Interviewer: The target is oxygen-dependent coproporphyrinogen-III oxidase from Legionella pneumophila subsp. pneumophila.

Target sequence: MPISKTLPYNAIEQIKSYLLQLQNTICVSLESIDGKTRFHEDSWQRAAGGGGKTRIMANGNVFEKAGVNFSHVSGEQLPASASAHREELAGRHFSALGVSLVIHPQNPYVPTTHANVRFFVAEKEDSEPVWWFGGGFDLTPYYGFVEDCEHWHQTALNACLPFGETIYPKFKRWCDDYFFIKHRNEARGIGGLFFDDYNEISFDHSFELMRSIGDHFILAYEPIVARRKDIPFGNREKAFQNYRRGRYAEFNLVYDRGTLFGLQSGGRTESILMSLPPIVHWEYNWHPEKGSDEEKLYTDFLPAKDWLKKE

Starting binder sequence: SDDEEIIEIIKELLEELREMVKNGDPEEDIFKELAIILMLLSEIADDPEFREEYYELIEELIEILQEYMQ

Here is the predicted structure of the unmutated complex.
């Protein structure tokens, strides 16, 4: 008998249990790193179905704003953003579960980061369920360090390697393509992993892949924070961080499919918009000084490259 | 042009959104308005003819959202 892509009867409960454990593990690690501030939790219910646990930290020693959210949303019709490319989804009841996080540090030398892991299922009486996993993690430095980028991508490779040698290269390229601001011809950051529509081999295989990527996030991020959180900075570096946060906000509002999905599915607005940086500056036609450390972000880090390739 | 018309629609919707935030309108109504604004912005994001207008609209939207999240 071929390996079945059958959805287990308790799939949603298995995924929810993992996602809640992941949320807690990440929050505990970030609280330990920060040493001052703790996450405030807001548990919420959604009238149309489901709910979530929003966790926000603000004004910490290390983290200026961080959100680590669990959501479980369900409804009678998929939002347009989820069904636009898949006609077989029309008229199906859906469930979407995930953890999503964005971390905006105080110190301009510590990168912003985003991660998400999620599960989607669409069901209709007398039809096979359509389901998939998605997610990834990505890093947005303002002042780049090659060691950080190499560690980040090595950890991403380690998360993928048990599932085959082609997984990391595929998800890495997808990440580079997705987090790109077309009208500026500019990446948001230095990438990482991005994947969607994943239901290969079996449910158990696909779920193991999502868990591996979720579990490796903190292993990727924590050492970078530890290396950079105590680097001295001044007004110049903070101003550049806030300028770059404008590009982060622009991508999240205009290009990010997750933001539009959250709004269309009726999630909590505060949970959906938590990814926005706390302070953003906009300057039209601003360019970094030639030869500056700020310019190195644009020349040495934002262009997509293979961080693990040896010369 | 079609993008010029879209820009005028976005301007009207941003005025409405600002009033909805100030009036404390229901969250689900704000969600619906915001989703429409974002879809229209994405339609004009790649048009170089209206790049300056696009940036102005994005800046205004971010200001409204920062007020809302306070």
């Amino acid at each position: 008998m071929p390996i079945s892509k059958t959805l287990p009867y308790n799939a949603i409960e298995q995924i929810k249990s993992y996602l809640l454990q992941l949320q807690n593990t990440i929050c505990v690690s970030l609280e330990s790193i920060d040493g001052k501030t703790r996450f405030h939790e807001d548990s919420w219910q959604r009238a149309a179905g489901g709910g979530g646990k929003t966790r926000i930290m603000a004004n910490g020693n290390v983290f200026e704003k961080a959100g680590v959210n669990f959501s479980h949303v369900s409804g009678e019709q998929l939002p347009a953003s989820a069904s636009a490319h898949r006609e077989e989804l029309a008229g199906r009841h859906f469930s979407a579960l995930g953890v999503s996080l964005v971390i905006h540090p105080q110190n301009p030398y510590v990168p912003t980061t985003h991660a998400n892991v999620r599960f989607f299922v669409a069901e209709k009486e007398d039809s096979e369920p359509v389901w998939w996993f998605g997610g990834g993690f990505d890093l947005t430095p303002y002042y780049g360090f090659v060691e950080d980028c190499e560690h980040w991508h090595q950890t991403a490779l380690n998360a993928c390697l048990p599932f085959g040698e082609t997984i990391y290269p595929k998800f890495k390229r997808w990440c580079d393509d997705y987090f790109f601001i077309k009208h500026r011809n500019e990446a948001r950051g230095i990438g990482g992993l991005f994947f969607d529509d994943y239901n290969e081999i079996s449910f158990d295989h696909s779920f193991e892949l999502m868990r591996s990527i979720g579990d490796h996030f903190i292993l990727a991020y924590e050492p970078i924070v530890a290396r950079r959180k105590d680097i001295p900075f001044g007004n110049r570096e903070k101003a550049f961080q806030n300028y770059r946060r404008g590009r982060y906000a622009e991508f999240n509002l205009v290009y990010d499919r997750g933001t539009l999905f959250g709004l269309q599915s009726g999630g909590r607005t505060e949970s959906i918009l938590m990814s926005l940086p706390p302070i953003v500056h906009w300057e039209y036609n601003w360019h970094p000084e030639k030869g500056s450390d700020e310019e190195k972000l644009y020349t040495d880090f934002l262009p997509a490259k293979d961080w693990l390739k040896k010369e | 042009s079609d993008d010029e018309e879209i820009i005028e629609i976005i301007k009207e919707l941003l005025e409405e959104l600002r009033e909805m935030v100030k009036n404390g309108d229901p969250e689900e109504d704000i969600f619906k308005e915001l989703a429409i604004i974002l879809m229209l912005l994405s339609e004009i994001a790649d048009d170089p003819e209206f790049r300056e207008e696009y940036y102005e609209l994005i800046e205004e939207l971010i200001e409204i959202l920062q007020e809302y999240m306070q």

Designer: All structures and binding outcomes here are computational estimates, and none has been measured.

Interviewer: Would ordering Y55->W, in the binder's third helix, give me a better binder?

Designer: No, a worse one is predicted. Neither version settles into a reliable pose on the target, so contacts can't explain why.

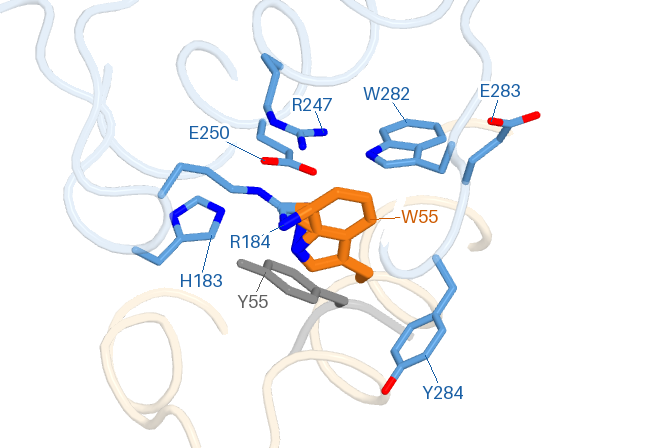
Y55->W near target H183, R184, W282 and Y284, with the old side chain gray, the new one orange and target residues blue. Dashes in these pictures mark polar contacts in a single prediction; the description keeps to bonds found in a majority of the models.

Interviewer: Does F31->E, in the second helix, do anything to binding?

Designer: Yes, it greatly strengthens predicted binding. Where there was no dependable pose, E31 now rests against target L263, G266 and T269, and hydrogen-bonds to T269, including its backbone. A carboxylate can accept hydrogen bonds that a phenyl ring cannot, which probably anchors the helix. This becomes the parent sequence.

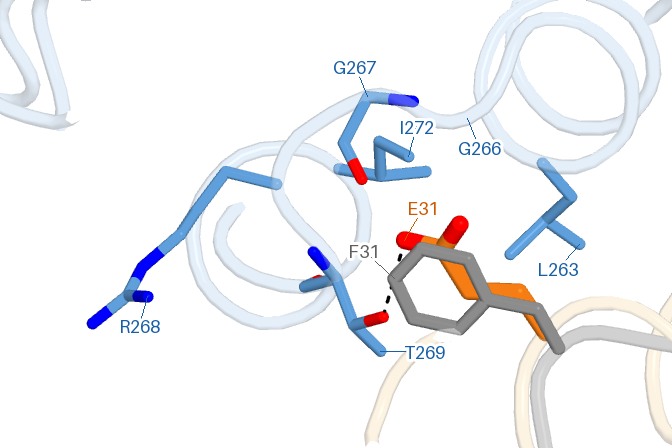
F31->E beside target L263, G266 and T269.

Interviewer: Can a variant with E31->M and, in the third helix, R51->M out-bind the parent sequence?

Designer: No, it is predicted to fall far short. M31 still lies against target L263, G266 and T269, but the hydrogen bonds vanish. M51 keeps the arginine's contact with target H183 and adds Y284. Binder E27 and M69 also lose touch with target R268 and E270, respectively. I suspect the missing hydrogen bonds, though the mutations' effects can't be separated.

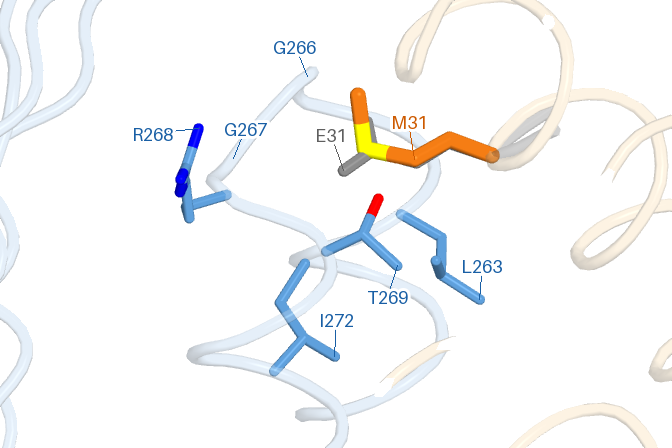
E31->M beside target L263, G266 and T269.

Interviewer: Would L38->N, in the second helix, give me a better binder?

Designer: No, a worse one in the model. Like the leucine, N38 sits against target L253, and it adds a hydrogen bond to that residue's backbone. But binder E27 loses its hold on target R268 and T269. The new bond may not repay the cost of putting a polar amide against a greasy surface.

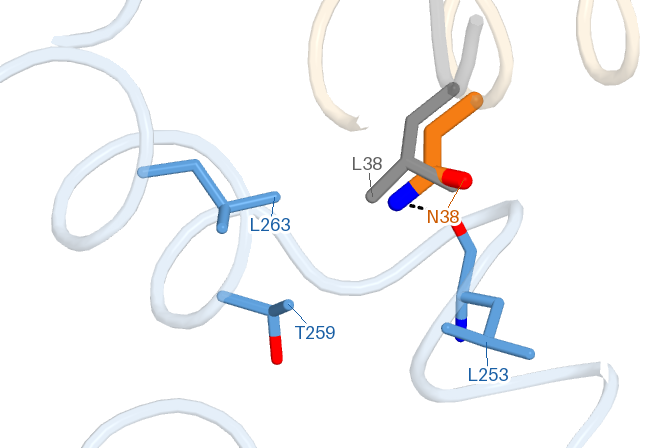
L38->N near target L253, T259 and L263.

Interviewer: Does A45->V, at the end of that helix, affect binding?

Designer: Yes, the prediction is stronger binding. Alanine only grazes target H183, V254 and Y255, whereas valine nestles against them, apparently filling spare room. Binder I58 also gains contact with target L253, and binder Y68 with target L273. V45 joins the parent sequence.

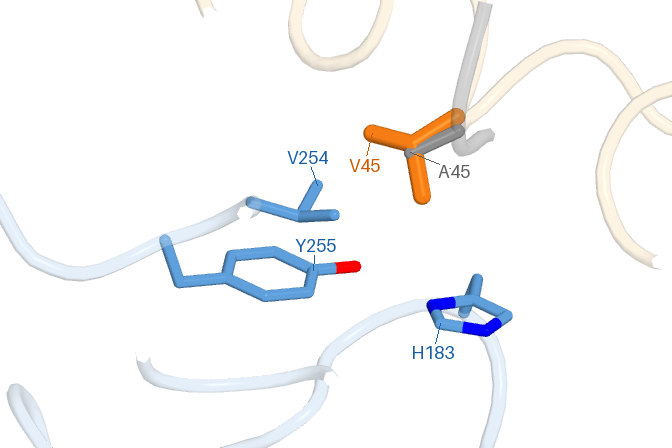
A45->V beside target H183, V254 and Y255.

Interviewer: Can L34->F, also in the second helix, out-bind the parent sequence?

Designer: No, it falls far behind in the prediction. The leucine lies against target L263 and L273. The phenylalanine keeps L273 and reaches L253, T269 and I272, but leaves L263. Binder E27 meanwhile loses its salt bridge to target R268 and its hydrogen bonds to T269. The bulky ring may push this end of the helix out of position.

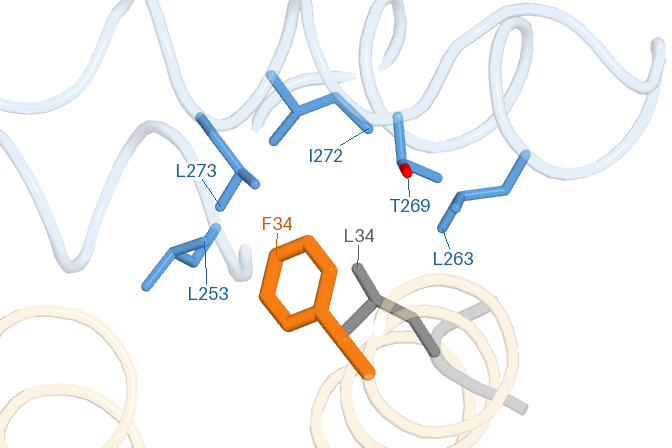
L34->F among target L253, L263, T269, I272 and L273.

Interviewer: Would ordering E59->Q, in the third helix, get me a better binder?

Designer: No, expect an equivalent one. Both side chains lean on target W282, which suggests that this contact doesn't need the negative charge. E59 stays.

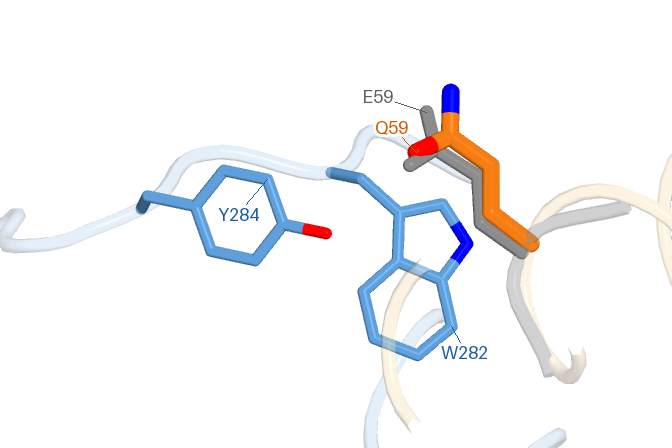
E59->Q near target W282 and Y284.

Interviewer: Does Q66->R, farther along that helix, do anything to binding?

Designer: Yes, it weakens modelled binding. Glutamine brushes the target loop from P277 to V280, while arginine only skims P278. A long, charged side chain may suit this nonpolar stretch poorly, though such faint contacts explain little.

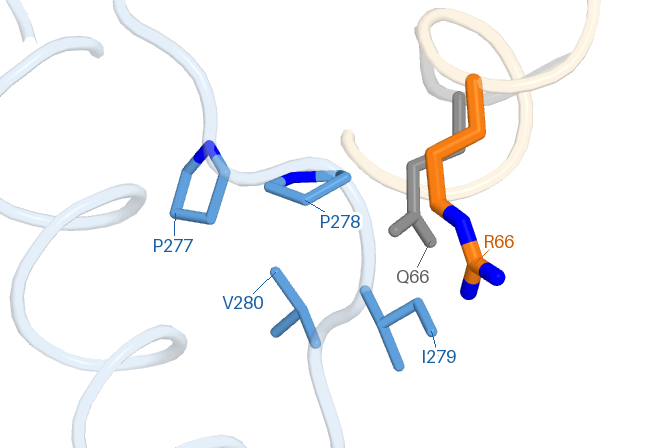
Q66->R beside target P277, P278, I279 and V280.

Interviewer: Can E52->K, early in the third helix, out-bind the parent sequence?

Designer: No, a tie is predicted. Glutamate scarcely meets target Y284, and lysine has no lasting contact with the target. The position seems too peripheral for its charge to matter, and E52 stays.

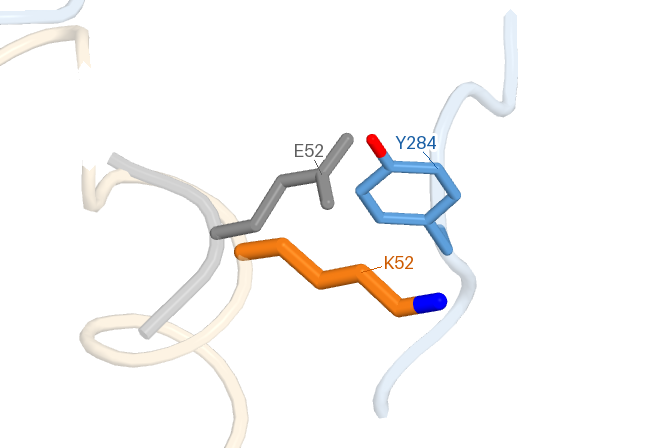
E52->K near target Y284.

Interviewer: Would M39->T, in the second helix, give me a better binder?

Designer: No, a comparable one, by the prediction. Methionine rests on target L260, which the shorter threonine hardly reaches, so that contact appears to contribute little. The parent sequence is unchanged.

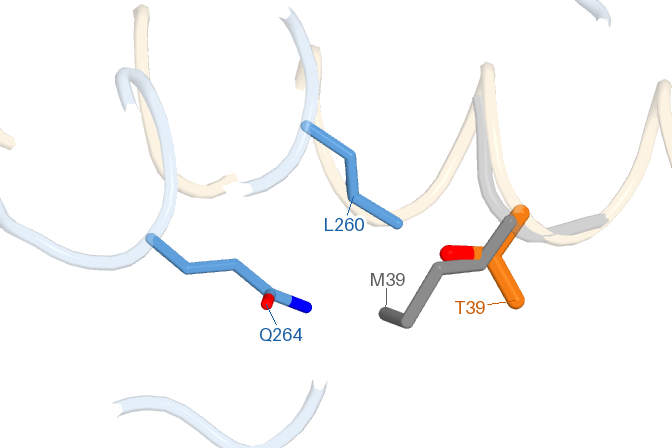
M39->T near target L260 and Q264.

Interviewer: Does combining M39->I with Y55->D do anything to binding?

Designer: Yes, it strengthens computed binding. I39 keeps the contact with target L260. Y55 merely lay against target R184, whereas D55 forms a salt bridge with it and sits against W282 and Y284. Binder E52 also settles on target Y284, while binder Y68 leaves target L273. The charge pairing is a plausible cause, but neither mutation is tested alone. Both enter the parent sequence.

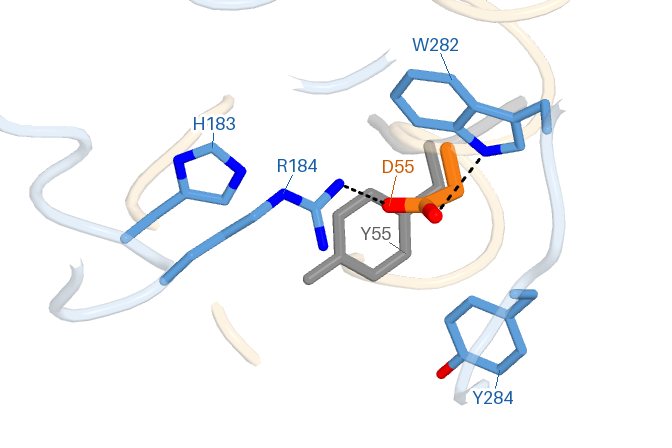
Y55->D among target H183, R184, W282 and Y284.

Interviewer: Can L34->I out-bind the parent sequence?

Designer: No, the model has them level. Isoleucine keeps target L263 but gives up L273, and binder A35 loses L263. Binder S42 and Q66 gain hydrogen bonds to the backbones of target V254 and P277, respectively, perhaps compensating. The site seems to tolerate a leucine-sized side chain better than a ring. L34 stays.

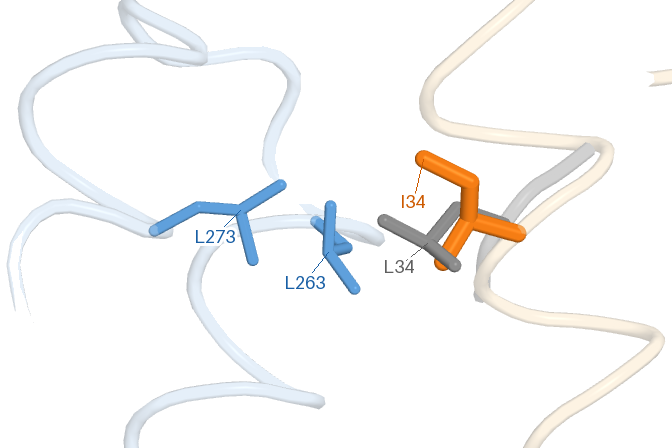
L34->I beside target L263 and L273.

Interviewer: Would ordering E59->R give me a better binder?

Designer: No, an equivalent one is predicted. Arginine rests on target W282 as glutamate does. Binder S42 gains a hydrogen bond to the backbone of target V254, and binder Q66 meets target V280, without evident benefit. Negative, neutral and positive side chains all seem acceptable here. E59 stays.

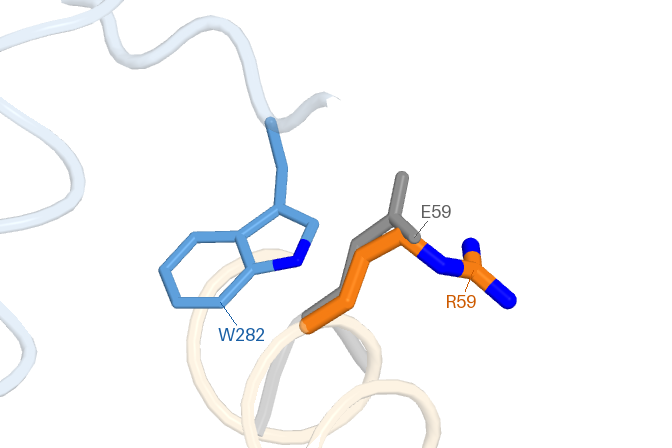
E59->R beside target W282.

Interviewer: Does Q66->Y do anything to binding?

Designer: Not really, it's predicted to be neutral. In the current parent sequence, Q66 hydrogen-bonds to the backbone of target P278. Tyrosine bonds to the P277 backbone instead and lies against L276, P277 and V280. Binder Y68 and M69 gain contacts, but L34, I62 and L65 lose their contacts with target L273, A249 and L276, respectively. Gains and losses may cancel, and Q66 stays.

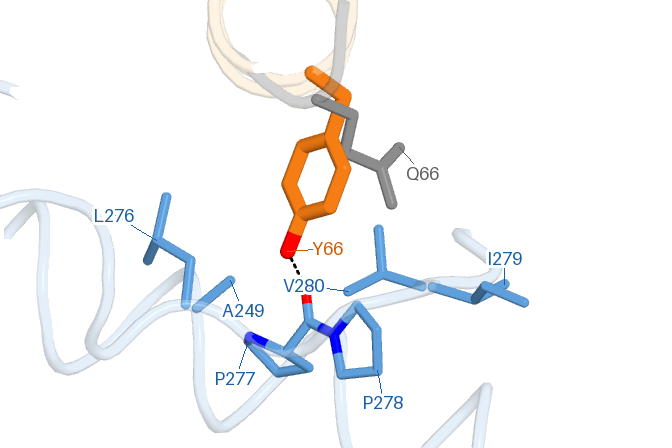
Q66->Y beside target L276, P277, P278 and V280.

Interviewer: Which design comes out best overall?

Designer: The one carrying F31->E, M39->I, A45->V and Y55->D. It is predicted to bind far better than the start, with a well-defined interface.

Final binder sequence: SDDEEIIEIIKELLEELREMVKNGDPEEDIEKELAIILILLSEIVDDPEFREEYDELIEELIEILQEYMQ

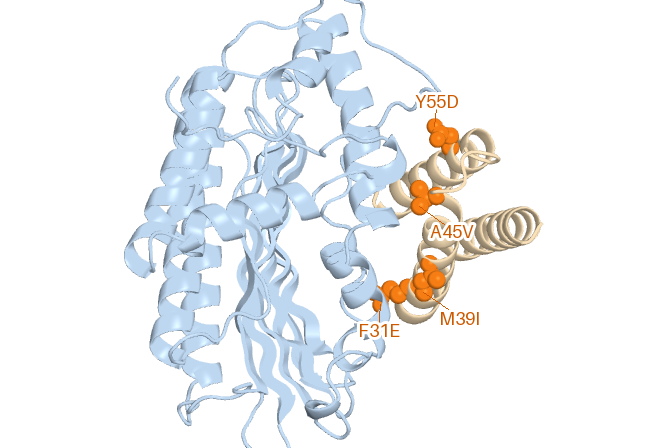
The final complex, with the target pale blue, the binder pale orange and side chains that differ from the start as orange spheres.

Interviewer: What does this target want from a binder?

Designer: The predictions favor a hydrophobic center flanked by polar anchors. At one end, binder E31 hydrogen-bonds to target T269, and binder E27 pairs with target R268. At the other, binder D55 and D46 pair with target R184 and K182, respectively, while binder R51 and Y54 hydrogen-bond to target H183 and E250.

Between them, binder L38, I58, L61 and L65 gather on target L253, binder L34 covers target L263 and L273, and binder I62 meets target V280 and W282. Valine at binder position 45 fits against target H183, V254 and Y255. Several of these binder residues are never varied, so their roles rest on the modelled structure alone.

Binder positions 39, 52 and 59 look tolerant, and 66 accepts glutamine or tyrosine. The predictions argue against giving up the glutamate at 31, and against phenylalanine at 34, asparagine at 38 or arginine at 66.